# Mutating a nanobody against a Blochmannia sulfurtransferase

## The starting interface

The target is a sulfurtransferase, or possibly one domain of it, from an unclassified Candidatus Blochmannia. The binder is a nanobody, numbered sequentially along its chain. Every structure here is predicted, and every binding outcome is computed from those structures rather than measured.

Target sequence: MNKQTLKLITDSEGYLLNFNDWNEEIATLIANNDKILLKNPHWEIIYFVRSFYTKFNISPNIRLLVKKLALKYGPNKGNSIYLLRLFQNNEIAREIAKISGLPKPKKCL

Starting nanobody: EVQLVESGGGLVQAGGSLRLSCVASGITISNKSMAWYRQPPGNERDWVATIETRGTHYADSVKGRFTVSRDNAKNTLYLQMNSLEPEDTATYYCWDESGDIWGQGTLVTVSS

In silico complex, binder last:
């Protein structure tokens, strides 16, 4: 997969148009564009949100993501500081969704 | 109807060991994310350990002392607790993530 092919399957903000077209090569290419090297802790989060979306058809916002991660993996992984350290973006939930092939999460205030 | 039933709790001396069991009915746990939580007296419920398809995860306070496992043939989740400390005193619950189902709990009391 190259950058030109990726543009054909993503929207203007870089989100994948079809959830089921996603694979690990696509995730890696998106993350590299944002200067993130995907390692095991990143993949743990990516697979978690993809499983969450398959089950609930919701792209989680940061509050829901943190809550569900904390329930599954405890508070050390279910917090925004941990996620910010991995994904390096103040719009953490949006960065995770983009890399994970989920639609853009709604901002929750 | 889904049920989780914990057992194996009791009174044990510090330094001792216990194995907790969580027998599931109405679901098959072999490919599910399952967890153990504990509620110390007068405190909130705390995460202890998770088992999922990609591995196991532990709270820092129990790493090296507790082991979560499962027996798919018996549809049973286990928590092996070694080197028990008085601070491990709590009611222990198992949790099925996908169904958001909790057991009724089993009490572990660790005396000094």
């Amino acid at each position: 997969m190259n950058k030109q092919t990726l543009k054909l399957i993503t929207d203007s903000e870089g989100y994948l148009l079809n959830f089921n077209d996603w694979n690990e090569e696509i995730a890696t290419l998106i993350a590299n564009n944002d200067k993130i090297l995907l390692k095991n802790p990143h993949w743990e989060i990516i697979y978690f949100v993809r499983s969450f979306y398959t089950k609930f058809n919701i792209s989680p916002n940061i509050r829901l993501l943190v809550k569900k991660l904390a329930l599954k993996y405890g508070p050390n992984k279910g917090n925004s500081i941990y996620l910010l350290r991995l994904f390096q973006n103040n719009e953490i939930a949006r960065e995770i969704a983009k890399i994970s092939g989920l639609p853009k999460p709604k901002k929750c205030l | 109807e889904v049920q989780l039933v914990e057992s194996g709790g009791g009174l044990v001396q510090a330094g001792g060991s216990l194995r907790l069991s969580c027998v599931a009915s109405g679901i098959t746990i072999s490919n599910k994310s399952m967890a153990w939580y504990r509620q110390p007296p007068g405190n909130e419920r705390d995460w202890v350990a998770t088992i999922e398809t990609r591995g196991t995860h532990y709270a820092d306070s129990v790493k090296g002392r507790f082991t979560v496992s499962r027996d798919n043939a018996k549809n049973t989740l286990y928590l092996q607790m070694n080197s028990l400390e008085p601070e491990d005193t709590a009611t222990y619950y198992c949790w099925d993530e996908s169904g958001d189902i909790w057991g009724q709990g089993t009490l572990v009391t660790v005396s000094s």

The nanobody sits against a mostly helical patch. From its framework, Tyr37 rests on target Leu71 and hydrogen-bonds to that residue's backbone, while Trp47 covers target Tyr73 and Gly74.

In CDR2, Thr50 hydrogen-bonds to the backbone of target Lys72. Glu52 lies against target Lys72 and Tyr73, forming a salt bridge with the first and a hydrogen bond with the second, but is close to the like charge of target Glu44. Arg54 leans on target Tyr47, and His57 meets target Tyr73 and hydrogen-bonds to Glu44.

In CDR3, Trp95 contacts target Leu71, Glu97 forms a salt bridge with target Lys72, and Ser98 makes a backbone hydrogen bond with target Lys55.

All mutations are in the nanobody. Each step is compared with the current lead, initially this design.

## The loops around target Lys72

Step 1 changes serine 33 to glycine, glutamate 97 to serine and serine 98 to aspartate. Predicted affinity drops sharply, and the model finds no dependable placement for the nanobody. Ser33, in CDR1, only grazes target Lys72, whereas Glu97 pairs with its charge. Losing that salt bridge is a plausible cause, although the three mutations cannot be separated.

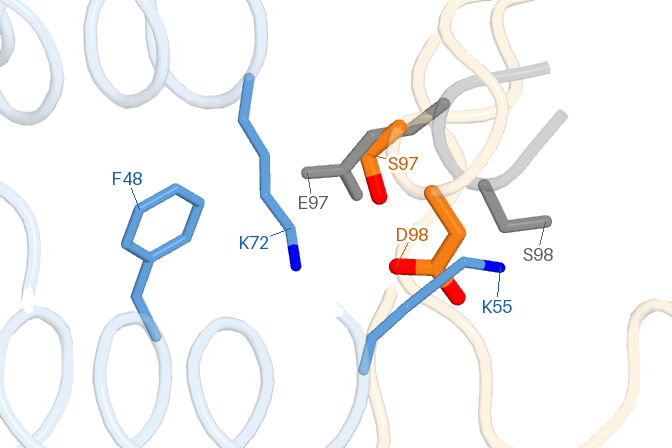
Glutamate 97 to serine and serine 98 to aspartate near target Phe48, Lys55 and Lys72, with old side chains gray, new ones orange and target residues blue. Throughout, dashed lines are the polar contacts of just the one model drawn; only those that persist from model to model count as bonds in the text.

Step 2 changes threonine 50 to aspartate and histidine 57 to arginine. Modelled binding is severely impaired, and the pose becomes uncertain. Aspartate cannot normally donate a hydrogen bond to the target backbone as threonine can, and a long, charged arginine may fit poorly against target Tyr73.

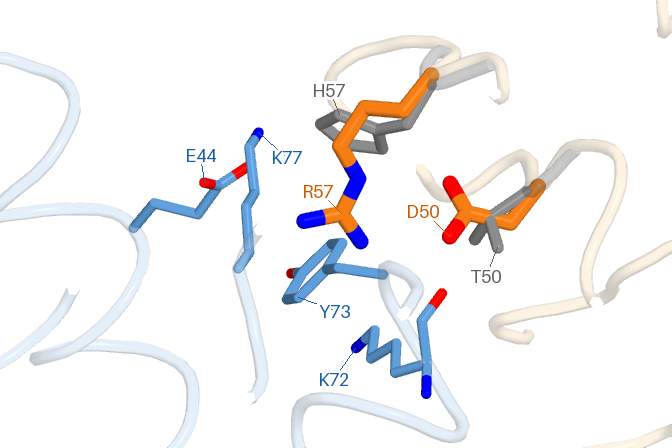
Histidine 57 to arginine and threonine 50 to aspartate, overlaid on the earlier pose, with target Glu44, Lys72, Tyr73 and Lys77.

Step 3 changes serine 33 to valine, histidine 57 to threonine and serine 98 to aspartate. The set is expected to lower affinity greatly, and no reliable complex emerges. Threonine may be too short to replace the histidine's contacts with target Glu44 and Tyr73, while valine adds branching beside target Lys72.

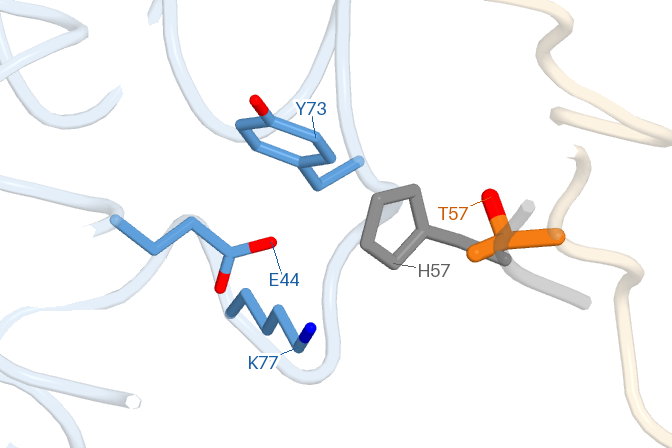
Histidine 57 to threonine beside target Glu44, Tyr73 and Lys77.

Step 4 changes serine 33 to arginine and threonine 50 to serine. The pair falls far behind the current lead in predicted binding, with its placement unresolved. Serine keeps the hydroxyl that Thr50 offers the target backbone, so the positive charge introduced near target Lys72 is the likelier suspect.

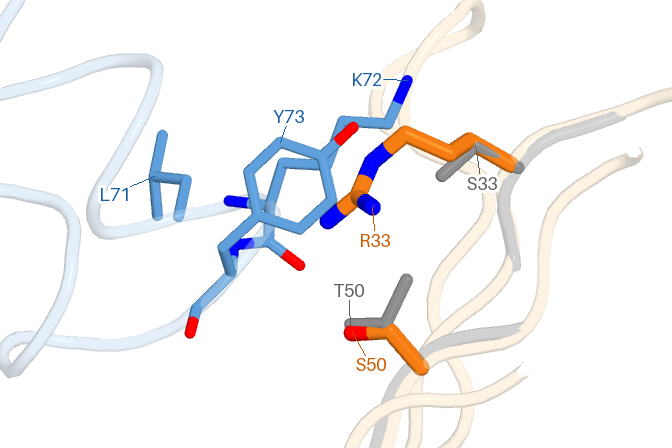
Serine 33 to arginine and threonine 50 to serine, superposed on the earlier pose, with target Leu71, Lys72 and Tyr73.

Step 5 changes arginine 54 to serine and glutamate 97 to asparagine. Afterwards, computed affinity is much lower and the docking is unreliable. Serine offers little surface to the ring of target Tyr47, and neutral asparagine cannot form a salt bridge with target Lys72. Either loss could matter.

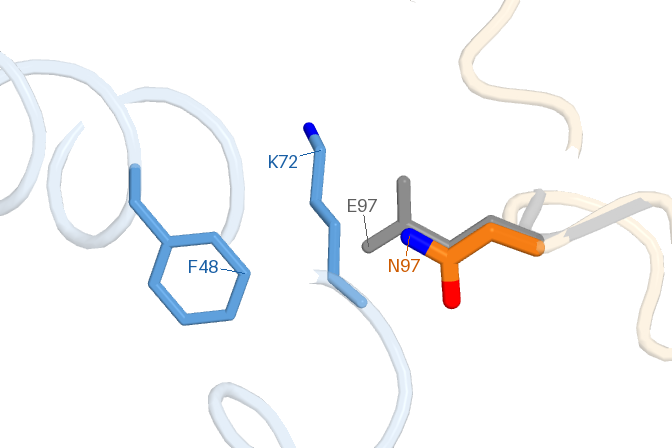
Glutamate 97 to asparagine, set onto the earlier pose, with target Phe48 and Lys72.

Step 6 changes glutamate 52 to threonine, glutamate 97 to threonine and serine 98 to aspartate. Predicted affinity goes down steeply, leaving no trustworthy pose. Both acidic partners of target Lys72 are removed, and any relief of repulsion from target Glu44 apparently cannot compensate.

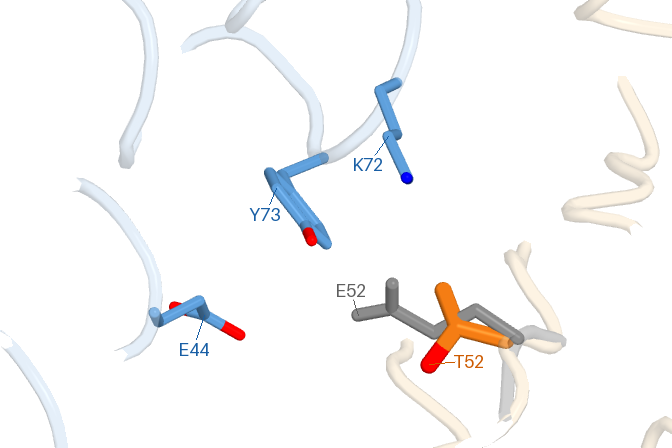
Glutamate 52 to threonine, overlaid on the earlier pose, with target Glu44, Lys72 and Tyr73.

## CDR2 and the surface around target Tyr73

Step 7 changes serine 33 to glutamate, histidine 57 to valine and glycine 99 to aspartate. Modelled binding is badly impaired, and the complex is poorly defined. Valine cannot reproduce the histidine's hydrogen bond to target Glu44. The new acids replace small residues that only brush target Lys72 and Lys55, and nearby opposite charges are not enough to rescue the set.

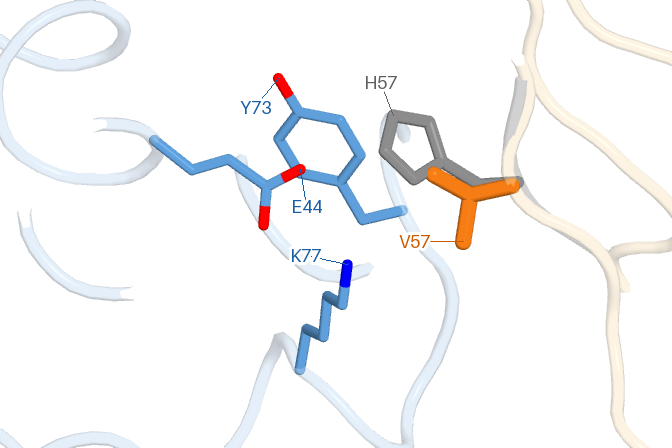
Histidine 57 to valine, placed on the earlier pose, with target Glu44, Tyr73 and Lys77.

Step 8 changes glutamate 52 to leucine, arginine 54 to leucine and serine 98 to glutamate. These mutations are expected to weaken binding greatly, and the model cannot settle on a pose. Leucine might still lie against a tyrosine, but at position 52 it supplies neither the salt bridge to target Lys72 nor the hydrogen bond to Tyr73.

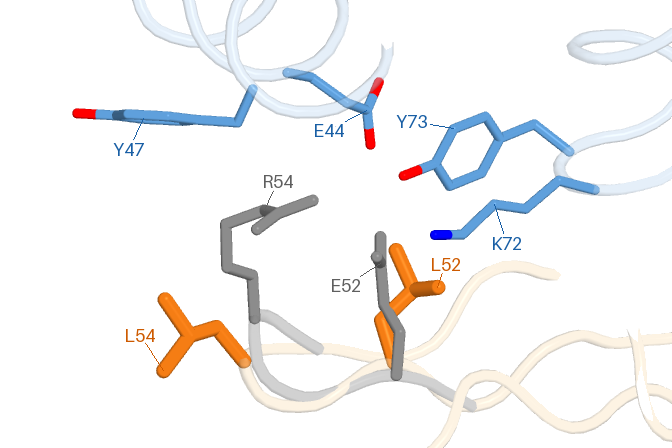
Glutamate 52 and arginine 54 to leucine, superposed on the earlier pose, with target Glu44, Tyr47, Lys72 and Tyr73.

Step 9 changes serine 33 to glycine and histidine 57 to asparagine. The pair outperforms the current lead in predicted binding and replaces it. Asn57 gives up the histidine's contacts with target Glu44 and Tyr73 and hydrogen-bonds to Lys77 in a target loop. Gly33 still only grazes target Lys72, but the nanobody's Trp95 now rests against that lysine too. Removing the serine side chain may let this region settle closer, though neither mutation is tested alone.

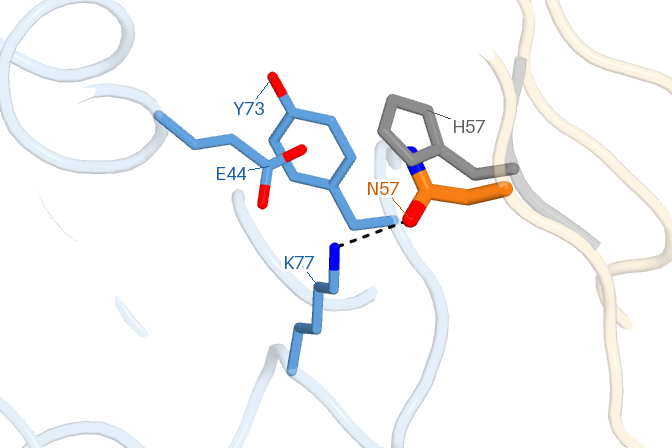
Histidine 57 to asparagine among target Glu44, Tyr73 and Lys77.

Step 10 changes glycine 33 to glutamate and asparagine 57 to glutamine. Computed affinity is then far lower, with no credible placement. Glutamine keeps the amide, but its extra length may misalign the bond to target Lys77. Glutamate at 33, as in step 7, may crowd target Lys72, which already has acidic partners.

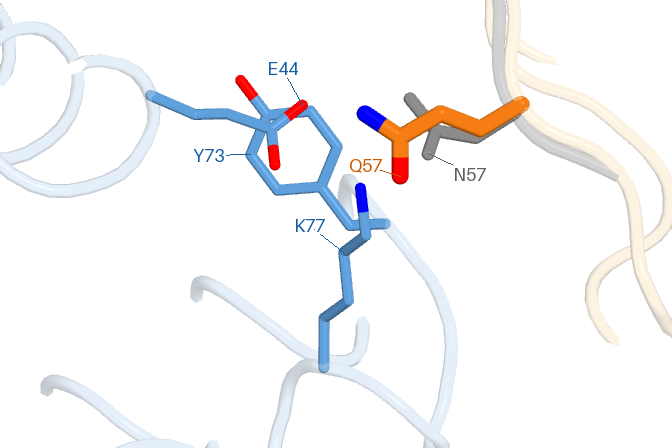
Asparagine 57 to glutamine, overlaid on the earlier pose, with target Glu44, Tyr73 and Lys77.

Step 11 changes glutamate 52 to leucine and asparagine 57 to tyrosine. Predicted affinity falls a long way, and the binding mode is unclear. Leucine again removes the polar links to target Lys72 and Tyr73, while tyrosine puts a large ring where a compact amide meets target Lys77.

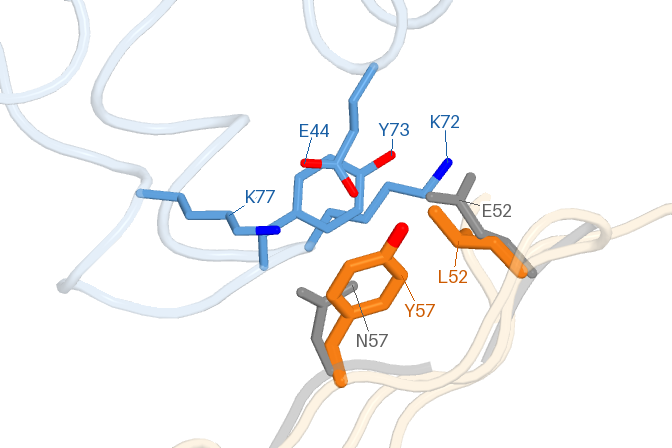
Asparagine 57 to tyrosine and glutamate 52 to leucine, set onto the earlier pose, with target Glu44, Lys72, Tyr73 and Lys77.

Step 12 changes glutamate 52 to serine, asparagine 57 to threonine and serine 98 to asparagine. Modelled binding is strongly impaired, and no pose can be trusted. The replacements are all polar, but serine lacks the reach and charge that Glu52 brings to target Lys72, and threonine may fall short of target Lys77.

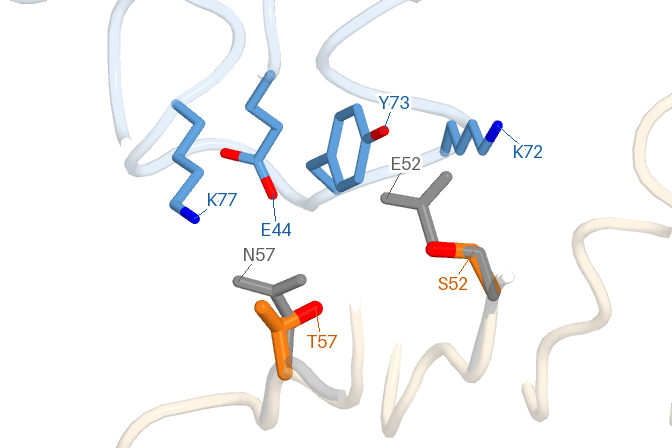
Glutamate 52 to serine and asparagine 57 to threonine, placed on the earlier pose, with target Glu44, Lys72, Tyr73 and Lys77.

## CDR3 and the neighbouring loops

Step 13 changes glycine 33 to serine and glutamate 97 to glutamine. The pair is expected to cost a great deal of affinity, and the nanobody's position becomes uncertain. The starting design docks with Ser33, so suspicion falls on Gln97. It keeps glutamate's shape without its charge, suggesting that the salt bridge to target Lys72 matters.

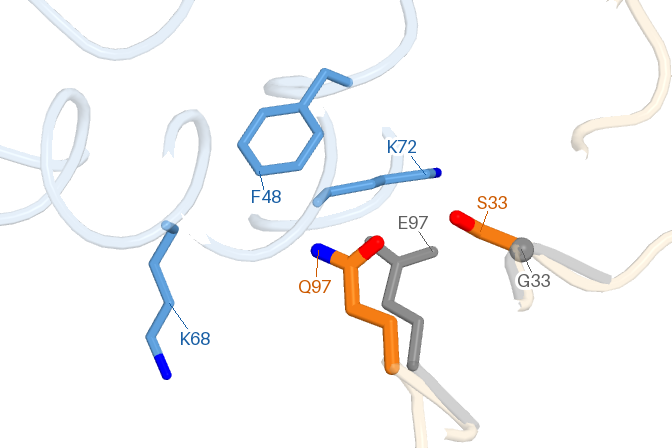
Glutamate 97 to glutamine and glycine 33 to serine, superposed on the earlier pose, with target Phe48, Lys68 and Lys72.

Step 14 changes glycine 33 to tyrosine and arginine 54 to glycine. The variant trails the current lead by a wide predicted margin and has no well-defined pose. Tyrosine may be too bulky beside target Lys72, and glycine removes the side chain that lies on target Tyr47.

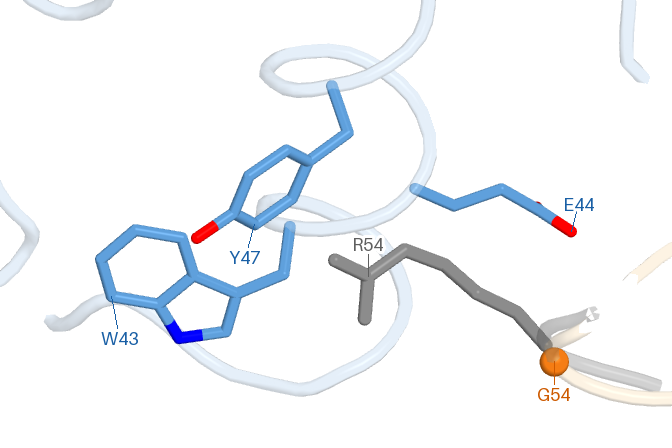
Arginine 54 to glycine, overlaid on the earlier pose, with target Trp43, Glu44 and Tyr47.

Step 15 changes lysine 32 to leucine, serine 98 to aspartate and glycine 99 to tyrosine. Computed affinity is higher afterwards, and this becomes the current lead. Asp98 keeps the backbone hydrogen bond with target Lys55 and adds a salt bridge to it. The nanobody's Glu97 also gains a backbone hydrogen bond with that lysine, and framework Trp102 now meets target Leu71.

Leu32, in CDR1, makes no lasting contact, just like the lysine before it, and Tyr99 only skims target Lys55. The new charge pair is the most direct explanation, but it is not isolated. Asp98 also appears in steps 1, 3 and 6, which suggests that their losses come from the accompanying mutations.

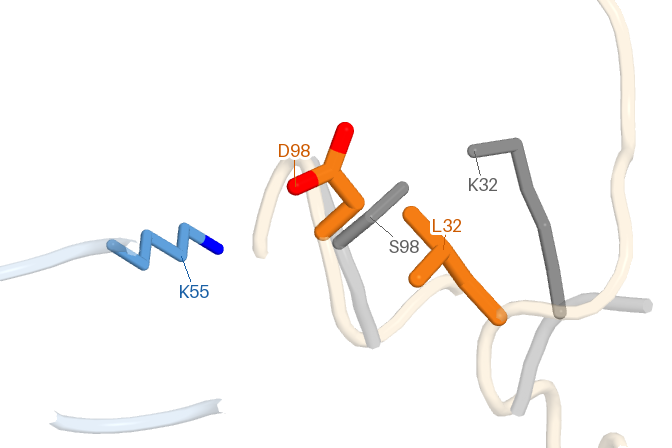
Serine 98 to aspartate and lysine 32 to leucine, shown with target Lys55.

Step 16 changes arginine 54 to serine, tryptophan 95 to histidine and aspartate 100 to glutamate. Predicted affinity goes down sharply, with no convincing complex. Histidine offers a smaller, more polar surface than the tryptophan spanning target Leu71 and Lys72, and serine again gives up the cover over target Tyr47. Asp100 is only at the fringe of target Leu71, so its lengthening seems a less likely cause.

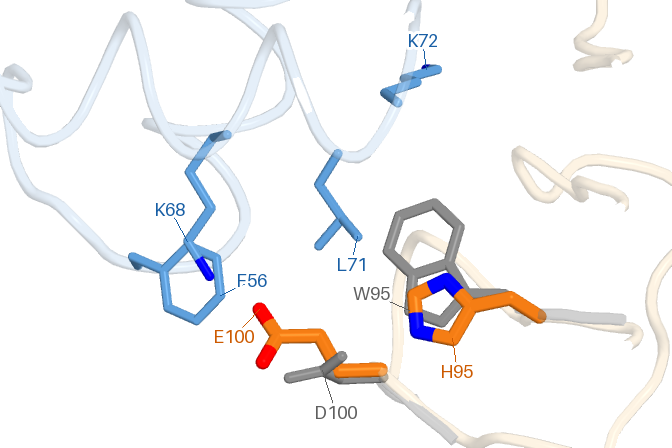
Aspartate 100 to glutamate and tryptophan 95 to histidine, set onto the earlier pose, with target Phe56, Lys68, Leu71 and Lys72.

Step 17 changes threonine 53 to proline and asparagine 57 to histidine. Modelled binding is improved, and both mutations enter the current lead. Asn57, which by now hydrogen-bonds to target Glu44 as well as Lys77, gives way to a ring resting on target Tyr73. Neither threonine nor proline at 53 makes steady contact, but proline may stiffen CDR2 between Glu52 and Arg54. Since this reverses one mutation from step 9, neither histidine nor asparagine can be called generally better at 57.

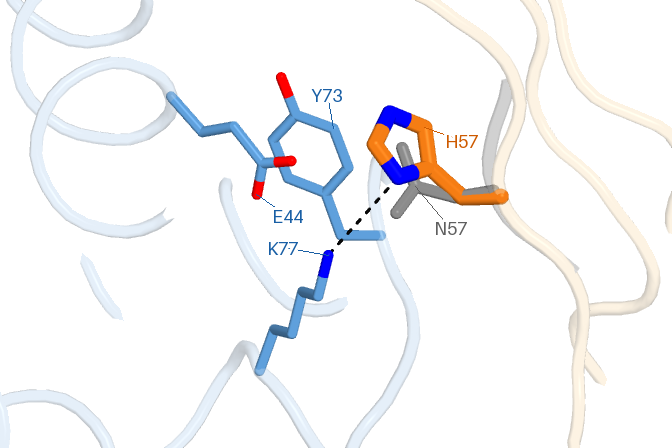
Asparagine 57 to histidine beside target Glu44, Tyr73 and Lys77.

Step 18 changes proline 53 to aspartate and glutamate 97 to aspartate. The pair is expected to lower affinity greatly, so the current lead stays. Asp97 retains the salt bridge and packing with target Lys72 and the backbone bond with Lys55, while position 53 still has no regular target partner. The contacts do not explain the loss. A looser CDR2 or a strained reach from the shorter acid is possible.

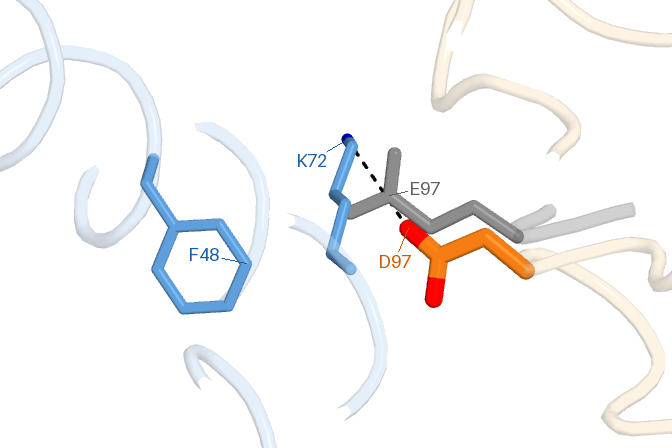
Glutamate 97 to aspartate near target Phe48 and Lys72.

## The resulting interface

The best design is the one from step 17, which differs from the start by Leu32, Gly33, Pro53, Asp98 and Tyr99. Its predicted binding is far better than the starting design's, although confidence in the modelled interface is only moderate.

Final nanobody: EVQLVESGGGLVQAGGSLRLSCVASGITISNLGMAWYRQPPGNERDWVATIEPRGTHYADSVKGRFTVSRDNAKNTLYLQMNSLEPEDTATYYCWDEDYDIWGQGTLVTVSS

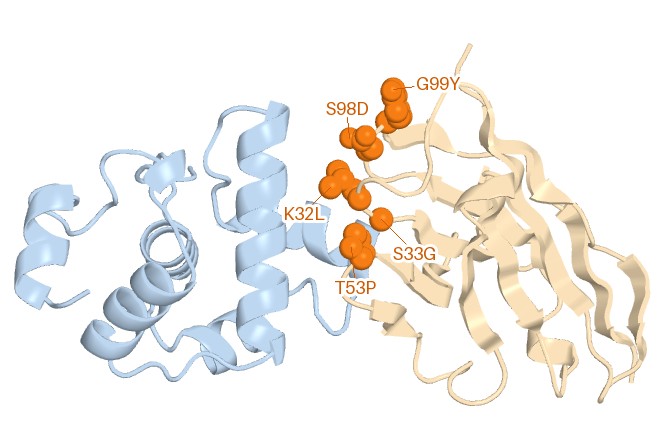
The whole final complex, with the target pale blue, the nanobody pale orange and side chains that differ from the start as orange spheres.

The predictions favor a binder built around target Lys72, with glutamates at nanobody positions 52 and 97 pairing with its charge and Thr50 and Trp47 hydrogen-bonding to its backbone. They also favor an aspartate at 98 facing target Lys55. Around these charge pairs, the nanobody's Tyr37, Trp95 and Trp102 provide aromatic cover for target Leu71, while its Trp47 and His57 lie on target Tyr73 and Arg54 lies on target Tyr47.

Position 33 appears to need glycine or a similarly small residue, and 57 a compact polar side chain, either histidine or asparagine. Proline at 53 accompanies a predicted gain without steadily touching the target. The predictions argue against neutralising either glutamate, adding bulk at 33, or shrinking Arg54 or Trp95. Because every step combines mutations, these preferences are inferences, best supported where the same pattern recurs.